# Minibinder substitutions against a DUF3757 protein

The target is a DUF3757 domain-containing protein from the Telluria group, possibly represented here by a single domain.

Target sequence: MKKCRILPALFCLVMIAPLKAAPSRFECPAALPANAIKVDNPFPGWTPYVASPLYLSNAAPADGPPERLGILRGEDVKRTKSSWTHQYSLEGAYPEGKWLRCDYGMLGEVAMAVRLPDDIKACTVKGRKGPHAGENAFEITCQ

Its site is mostly loop, centered on the stretch from Arg68, in a helix, through Leu69, Gly70, Ile71 and Leu72 to Arg73. Asp63, Tyr94 and Leu107 also line the site.

The starting binder has 91 residues: MRIYFSKRPLYGVNEDLLIHFSSGKEKRVPASVKRVIIEVDSEALDKPGPVTVTIDLEGDKSEAEVKDRAELYKLRRRFREHGYLSWVEQR

The binder's second helix lies against target Arg68 and Leu69, while its seventh strand pairs with the target backbone, joining binder Val88 to target Ile71 and Arg73. All complexes here are modeled, and the outcomes drawn from them are predictions, not measurements. Each candidate makes one substitution in the incumbent, the best binder so far.

## 1. Trp87 to glutamate

With glutamate in place of Trp87, in the seventh strand, the candidate ranks far worse. The tryptophan rests against target Ile71, Leu72 and Arg73, and without it the binder cannot be placed reliably. A small, charged side chain probably cannot replace that broad surface.

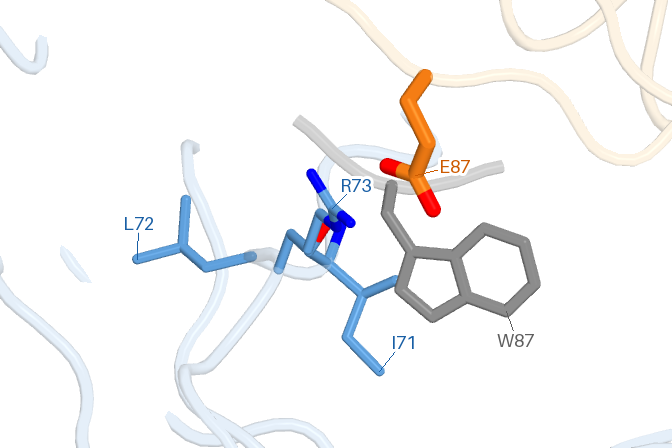
Glutamate (orange) in place of Trp87 (gray), overlaid on the earlier pose, with target Ile71, Leu72 and Arg73 (blue). These views use one predicted model apiece and draw its polar contacts as dashes; some don't hold up in repeat predictions, and the text doesn't count them.

## 2. Arg80 to tryptophan

Tryptophan in place of Arg80, in the second helix, makes predicted affinity fall sharply. The arginine lies against target Leu69, whereas the candidate has no dependable bound arrangement. A rigid ring may fit poorly where a flexible chain sits.

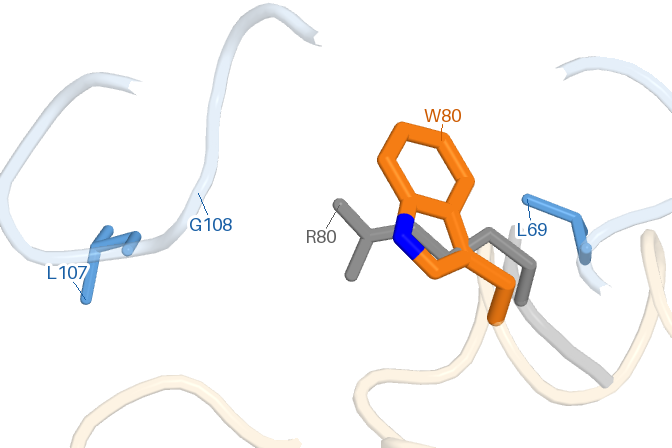
Tryptophan in place of Arg80, with target Leu69, Leu107 and Gly108.

## 3. Arg76 to leucine

Leucine in place of Arg76, on the same helix, is predicted to be very harmful. The arginine hydrogen-bonds to the backbone of target Arg68 and contacts target Leu69. Leucine's side chain cannot donate that bond, which may be why the modeled complex becomes uncertain.

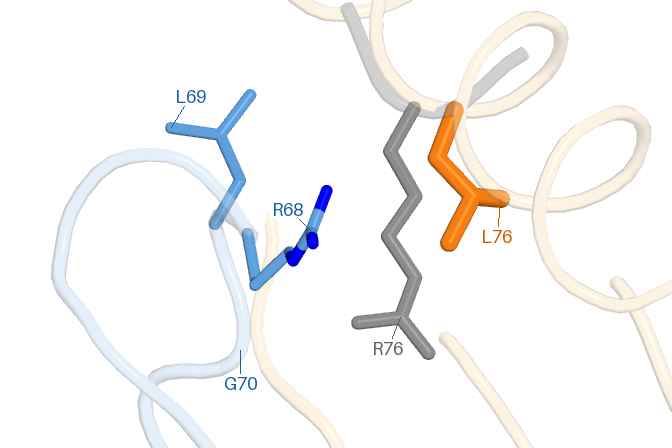
Leucine in place of Arg76, overlaid on the earlier pose, with target Arg68, Leu69 and Gly70.

## 4. Tyr11 to glycine

Glycine in place of Tyr11, in a binder loop, ranks worse. The tyrosine leans on target Leu107, while glycine keeps no consistent contact, suggesting that this hydrophobic patch contributes.

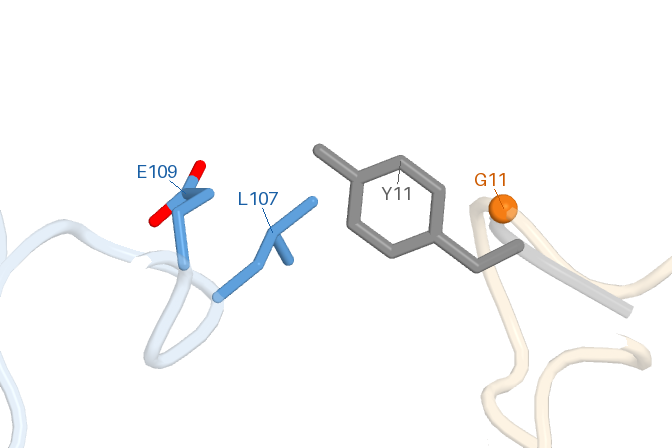
Glycine in place of Tyr11, with target Leu107 and Glu109.

## 5. Tyr4 to aspartate

With aspartate in place of Tyr4, in the first strand, predicted affinity falls steeply. Tyrosine both lies against target Arg73 and hydrogen-bonds to it. Aspartate offers a complementary charge yet yields no trustworthy pose, perhaps because it lacks the ring's reach and surface.

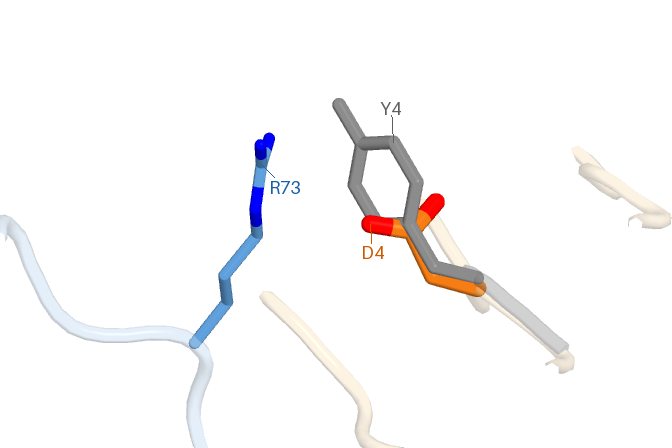
Aspartate in place of Tyr4, overlaid on the earlier pose, with target Arg73.

## 6. Ala70 to glutamate

Glutamate in place of Ala70, in the second helix, ranks better. Alanine has no lasting contact with the target, but the longer, acidic side chain forms a salt bridge with target Arg68, the likely source of the gain. This candidate becomes the incumbent.

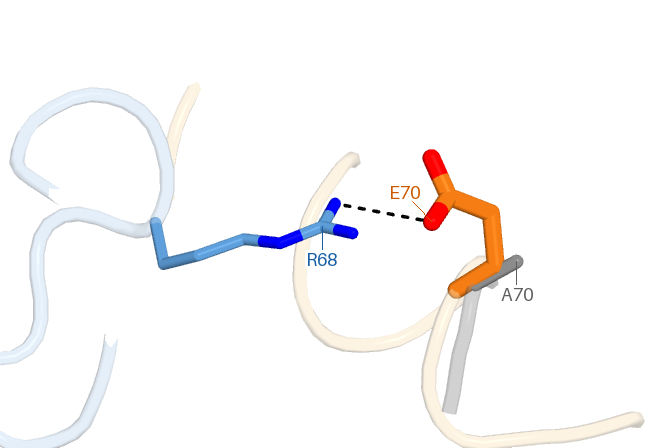
Glutamate in place of Ala70, with target Arg68.

## 7. Gln90 to phenylalanine

Phenylalanine in place of Gln90, in the binder's terminal loop, leaves the ranking about level. A hydrogen bond to target Asp63 gives way to packing against target Asp63, Leu72 and Tyr94. The effects may cancel, and the incumbent keeps glutamine.

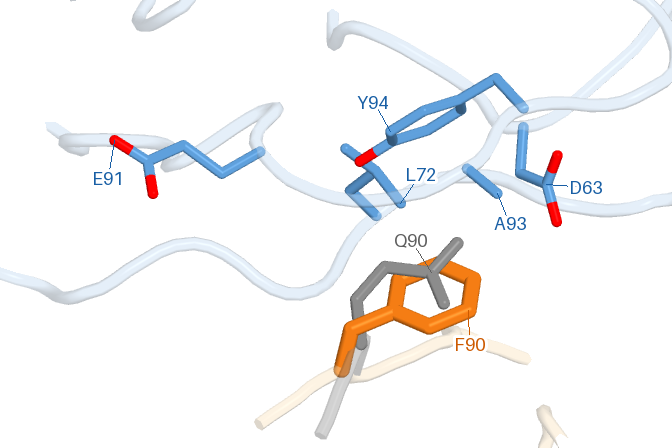
Phenylalanine in place of Gln90, with target Asp63, Leu72 and Tyr94.

## 8. Tyr4 to phenylalanine

Phenylalanine in place of Tyr4 is predicted to be harmless, though no improvement. The hydrogen bond to target Arg73 disappears while the packing remains. Set beside the aspartate result, this suggests that the ring matters more than the hydroxyl. Tyrosine stays.

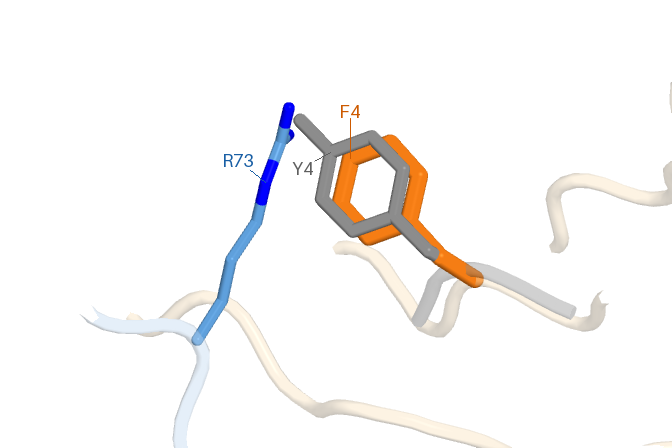
Phenylalanine in place of Tyr4, with target Arg73.

## 9. Glu70 to aspartate

With aspartate in place of Glu70, predicted affinity is essentially unchanged. The shorter acid still makes the salt bridge with target Arg68, so charge seems more important than length. The incumbent retains glutamate.

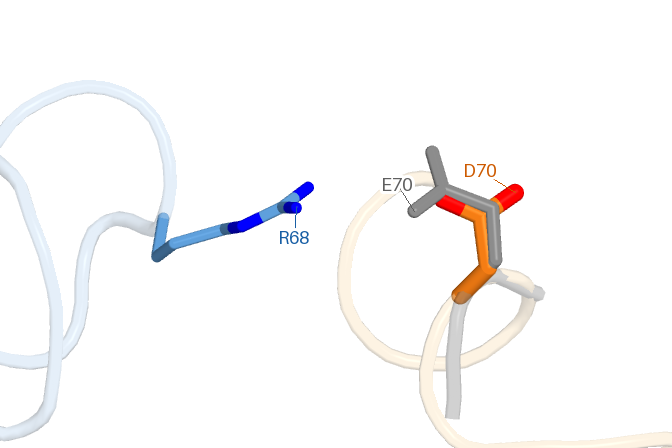
Aspartate in place of Glu70, with target Arg68.

## 10. Arg76 to isoleucine

Isoleucine in place of Arg76 ranks far worse. It preserves contact with target Leu69 but drops the hydrogen bond to target Arg68, and binder Arg80 loses a bond it makes to the backbone of target Leu107 in the incumbent. Hydrophobic contact alone appears insufficient here.

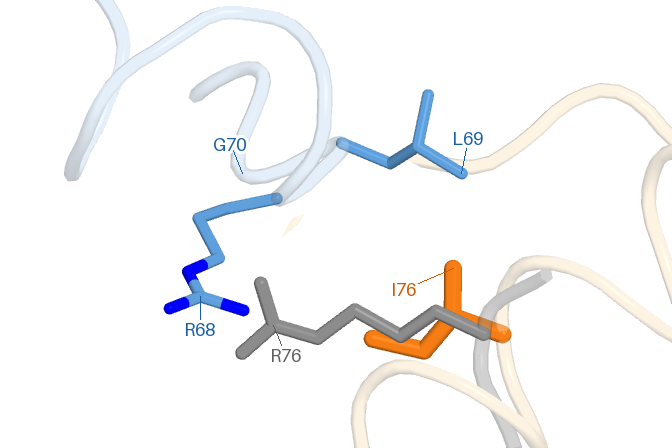
Isoleucine in place of Arg76, with target Arg68, Leu69 and Gly70.

## 11. Glu89 to tyrosine

Tyrosine in place of Glu89, in the seventh strand, is predicted to be very harmful. Glutamate only grazes target Arg73, and tyrosine does no more with target Arg73 and Glu75. Binder Trp87 loses its packing against target Arg73, while binder Val88 gains contact with target Leu72. These shifts do not clearly explain so large a loss.

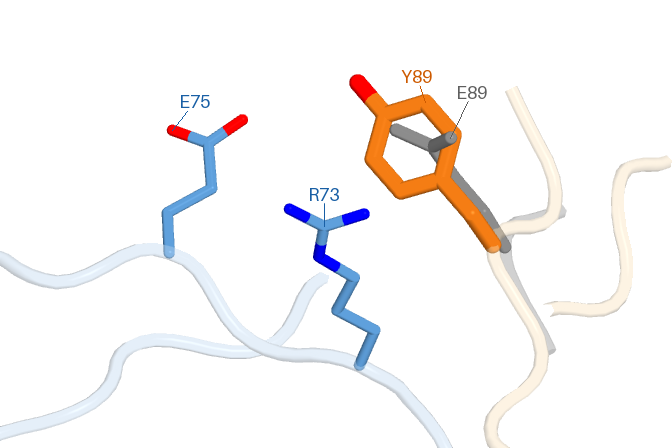
Tyrosine in place of Glu89, with target Arg73 and Glu75.

## 12. Arg76 to asparagine

With asparagine in place of Arg76, predicted affinity falls a long way. Arginine's contacts are exchanged for a hydrogen bond to the backbone of target Leu69. Binder Arg77 gains a bond to the target backbone at Glu67, but binder Arg80 loses its bond to target Leu107. A short polar group apparently cannot stand in for arginine.

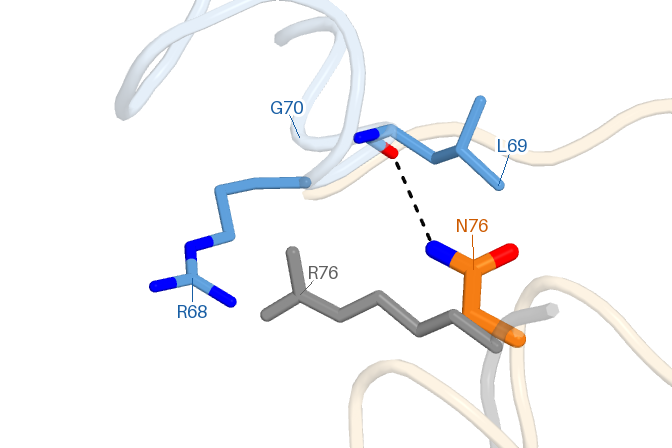
Asparagine in place of Arg76, with target Arg68, Leu69 and Gly70.

## 13. Arg77 to glutamate

Glutamate in place of Arg77, in the second helix, ranks far worse. The arginine sits near the similarly charged target Arg68, so a reversal looks attractive, yet the candidate finds no reliable pose. The contacts do not account for this.

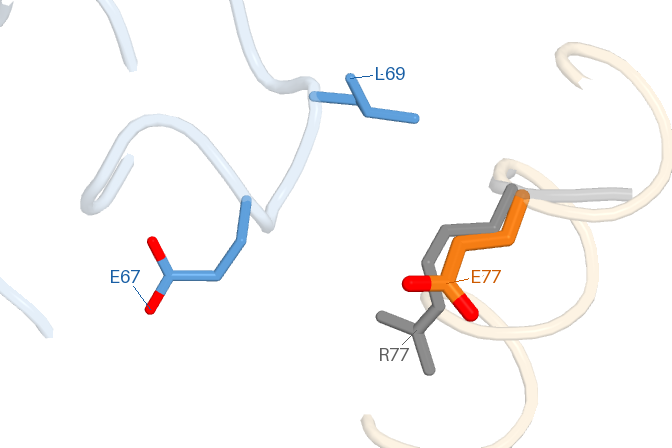
Glutamate in place of Arg77, overlaid on the earlier pose, with target Glu67 and Leu69.

## 14. Ser86 to valine

Valine in place of Ser86, in the seventh strand, is predicted to be helpful. Serine hydrogen-bonds to the backbone of target Leu69 in the starting design, but in the incumbent merely brushes target Leu69 and Ile71. Valine settles against that leucine, and binder Val88 gains contact with target Leu72. Its hydrophobicity and preference for strands may both help. Val86 joins Glu70 in the incumbent.

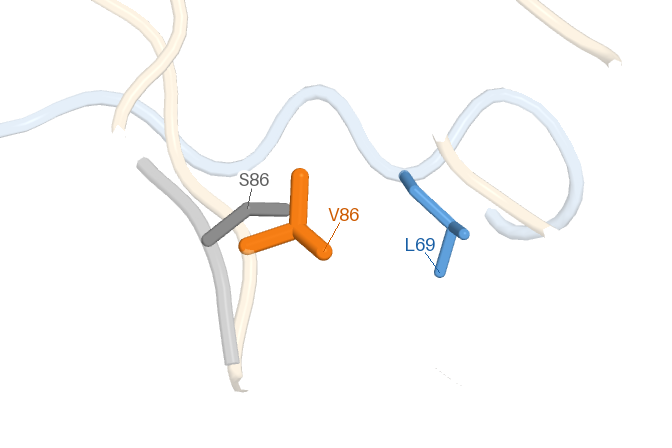
Valine in place of Ser86, with target Leu69.

## 15. Gln90 to arginine

With arginine in place of Gln90, predicted affinity rises. Glutamine's hydrogen bond to target Asp63 becomes a salt bridge. Arginine also lies against target Asp63, Leu72 and Tyr94, and hydrogen-bonds to that tyrosine and the backbone of target Ala93, although binder Val88 loses its Leu72 contact. Phenylalanine covers the same residues without benefit, so the polar interactions probably make the difference. Arg90 is carried forward.

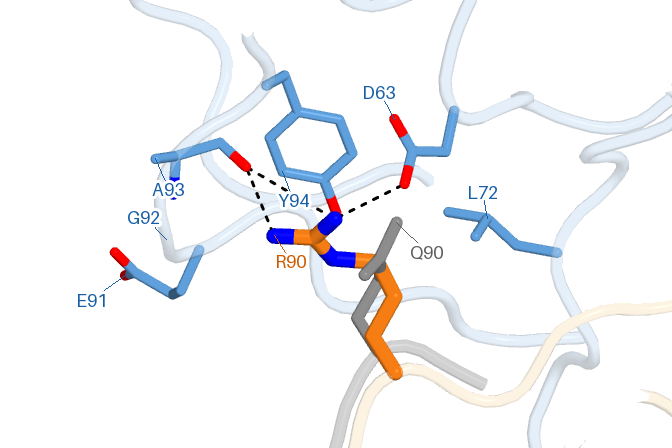
Arginine in place of Gln90, with target Asp63, Leu72, Ala93 and Tyr94.

## 16. Trp87 to glutamate

Glutamate in place of Trp87, now in the updated incumbent, ranks worse. Like the tryptophan, it touches target Ile71 and Arg73. However, binder Tyr4 loses its packing and hydrogen bond with that arginine, which binder Ile37 now contacts, and binder Arg77 is no longer close to target Arg68. The penalty is milder than in candidate 1, possibly because the accumulated substitutions steady the complex.

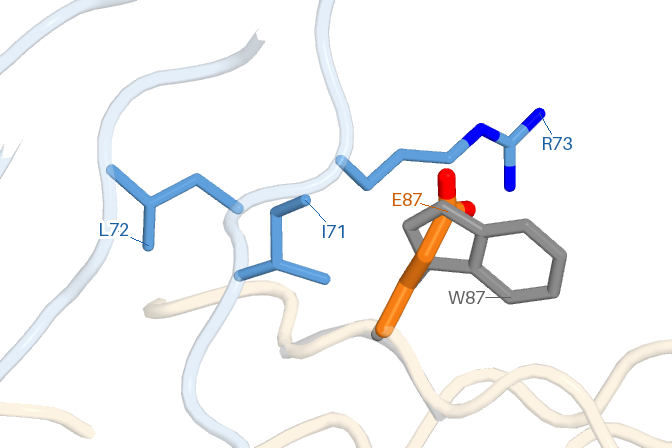
Glutamate in place of Trp87, with target Ile71, Leu72 and Arg73.

## 17. Arg76 to tryptophan

Tryptophan in place of Arg76 is predicted to be severely harmful. The ring meets target Arg68 and Leu69 without making the backbone hydrogen bond, and binder Val86 loses contact with target Leu69. Bulk seems no substitute for arginine's far-reaching donor group.

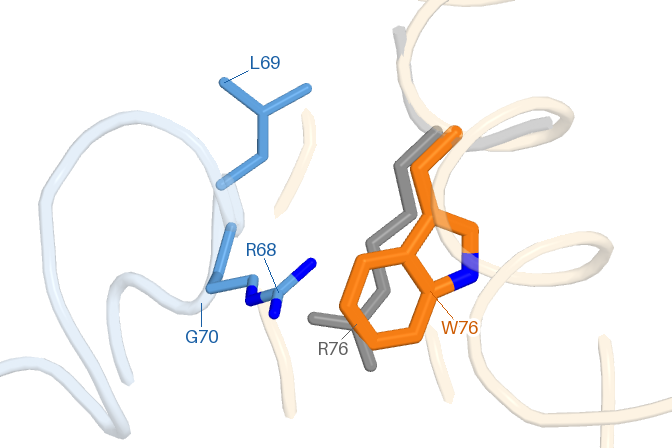
Tryptophan in place of Arg76, with target Arg68, Leu69 and Gly70.

## 18. Tyr73 to phenylalanine

Phenylalanine in place of Tyr73, in the second helix, ranks about the same. Either ring rests on target Arg68. The tyrosine's initial hydrogen bond to target Glu96 is already absent in the incumbent, so its hydroxyl appears dispensable. The substitution is not kept.

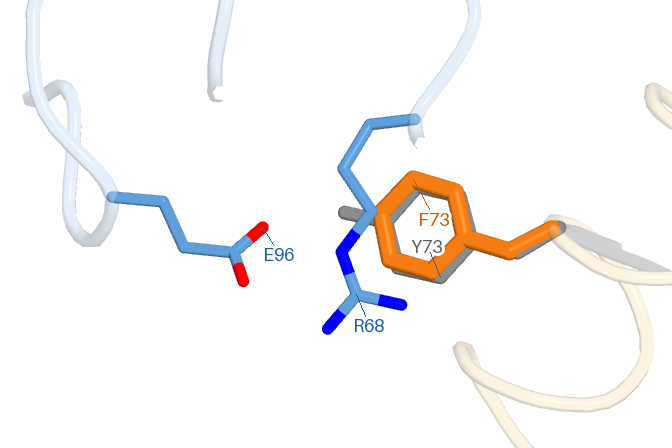
Phenylalanine in place of Tyr73, with target Arg68 and Glu96.

## The final design and what the target favors

The best design is candidate 15, which carries Glu70, Val86 and Arg90. It ranks far better than the start, and its interface is modeled with confidence.

Final sequence: MRIYFSKRPLYGVNEDLLIHFSSGKEKRVPASVKRVIIEVDSEALDKPGPVTVTIDLEGDKSEAEVKDREELYKLRRRFREHGYLVWVERR

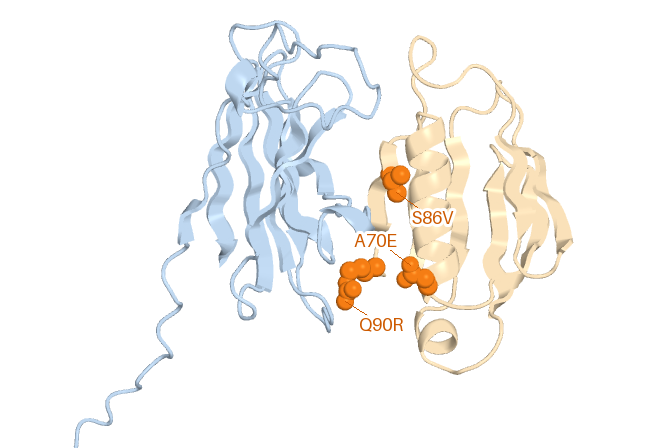
The final complex, with the target pale blue, the binder pale orange and side chains that differ from the start as orange spheres.

The predictions favor a binder strand paired with the target backbone through Val88, with a small hydrophobic residue at position 86 against target Leu69 and tryptophan at 87 over target Ile71 and Arg73. Just beyond, arginine at 90 combines packing with a salt bridge to target Asp63. On the helix, they favor either acid at 70 and an aromatic ring at 73, both facing target Arg68. Arginines at 76 and 80 lie against target Leu69 and bond to the target backbone, the first at Arg68 and the second at Leu107 and Gly108. A ring at binder position 4 and tyrosine at 11 cover target Arg73 and Leu107, respectively.

The predictions disfavor every tested replacement of binder Arg76, along with tryptophan at 80, glycine at 11 and tyrosine at 89, where glutamate forms a salt bridge with target Arg73 in the final model. They also disfavor acids at binder positions 4, 77 and 87: a nearby target arginine is not, by itself, a reason to add negative charge.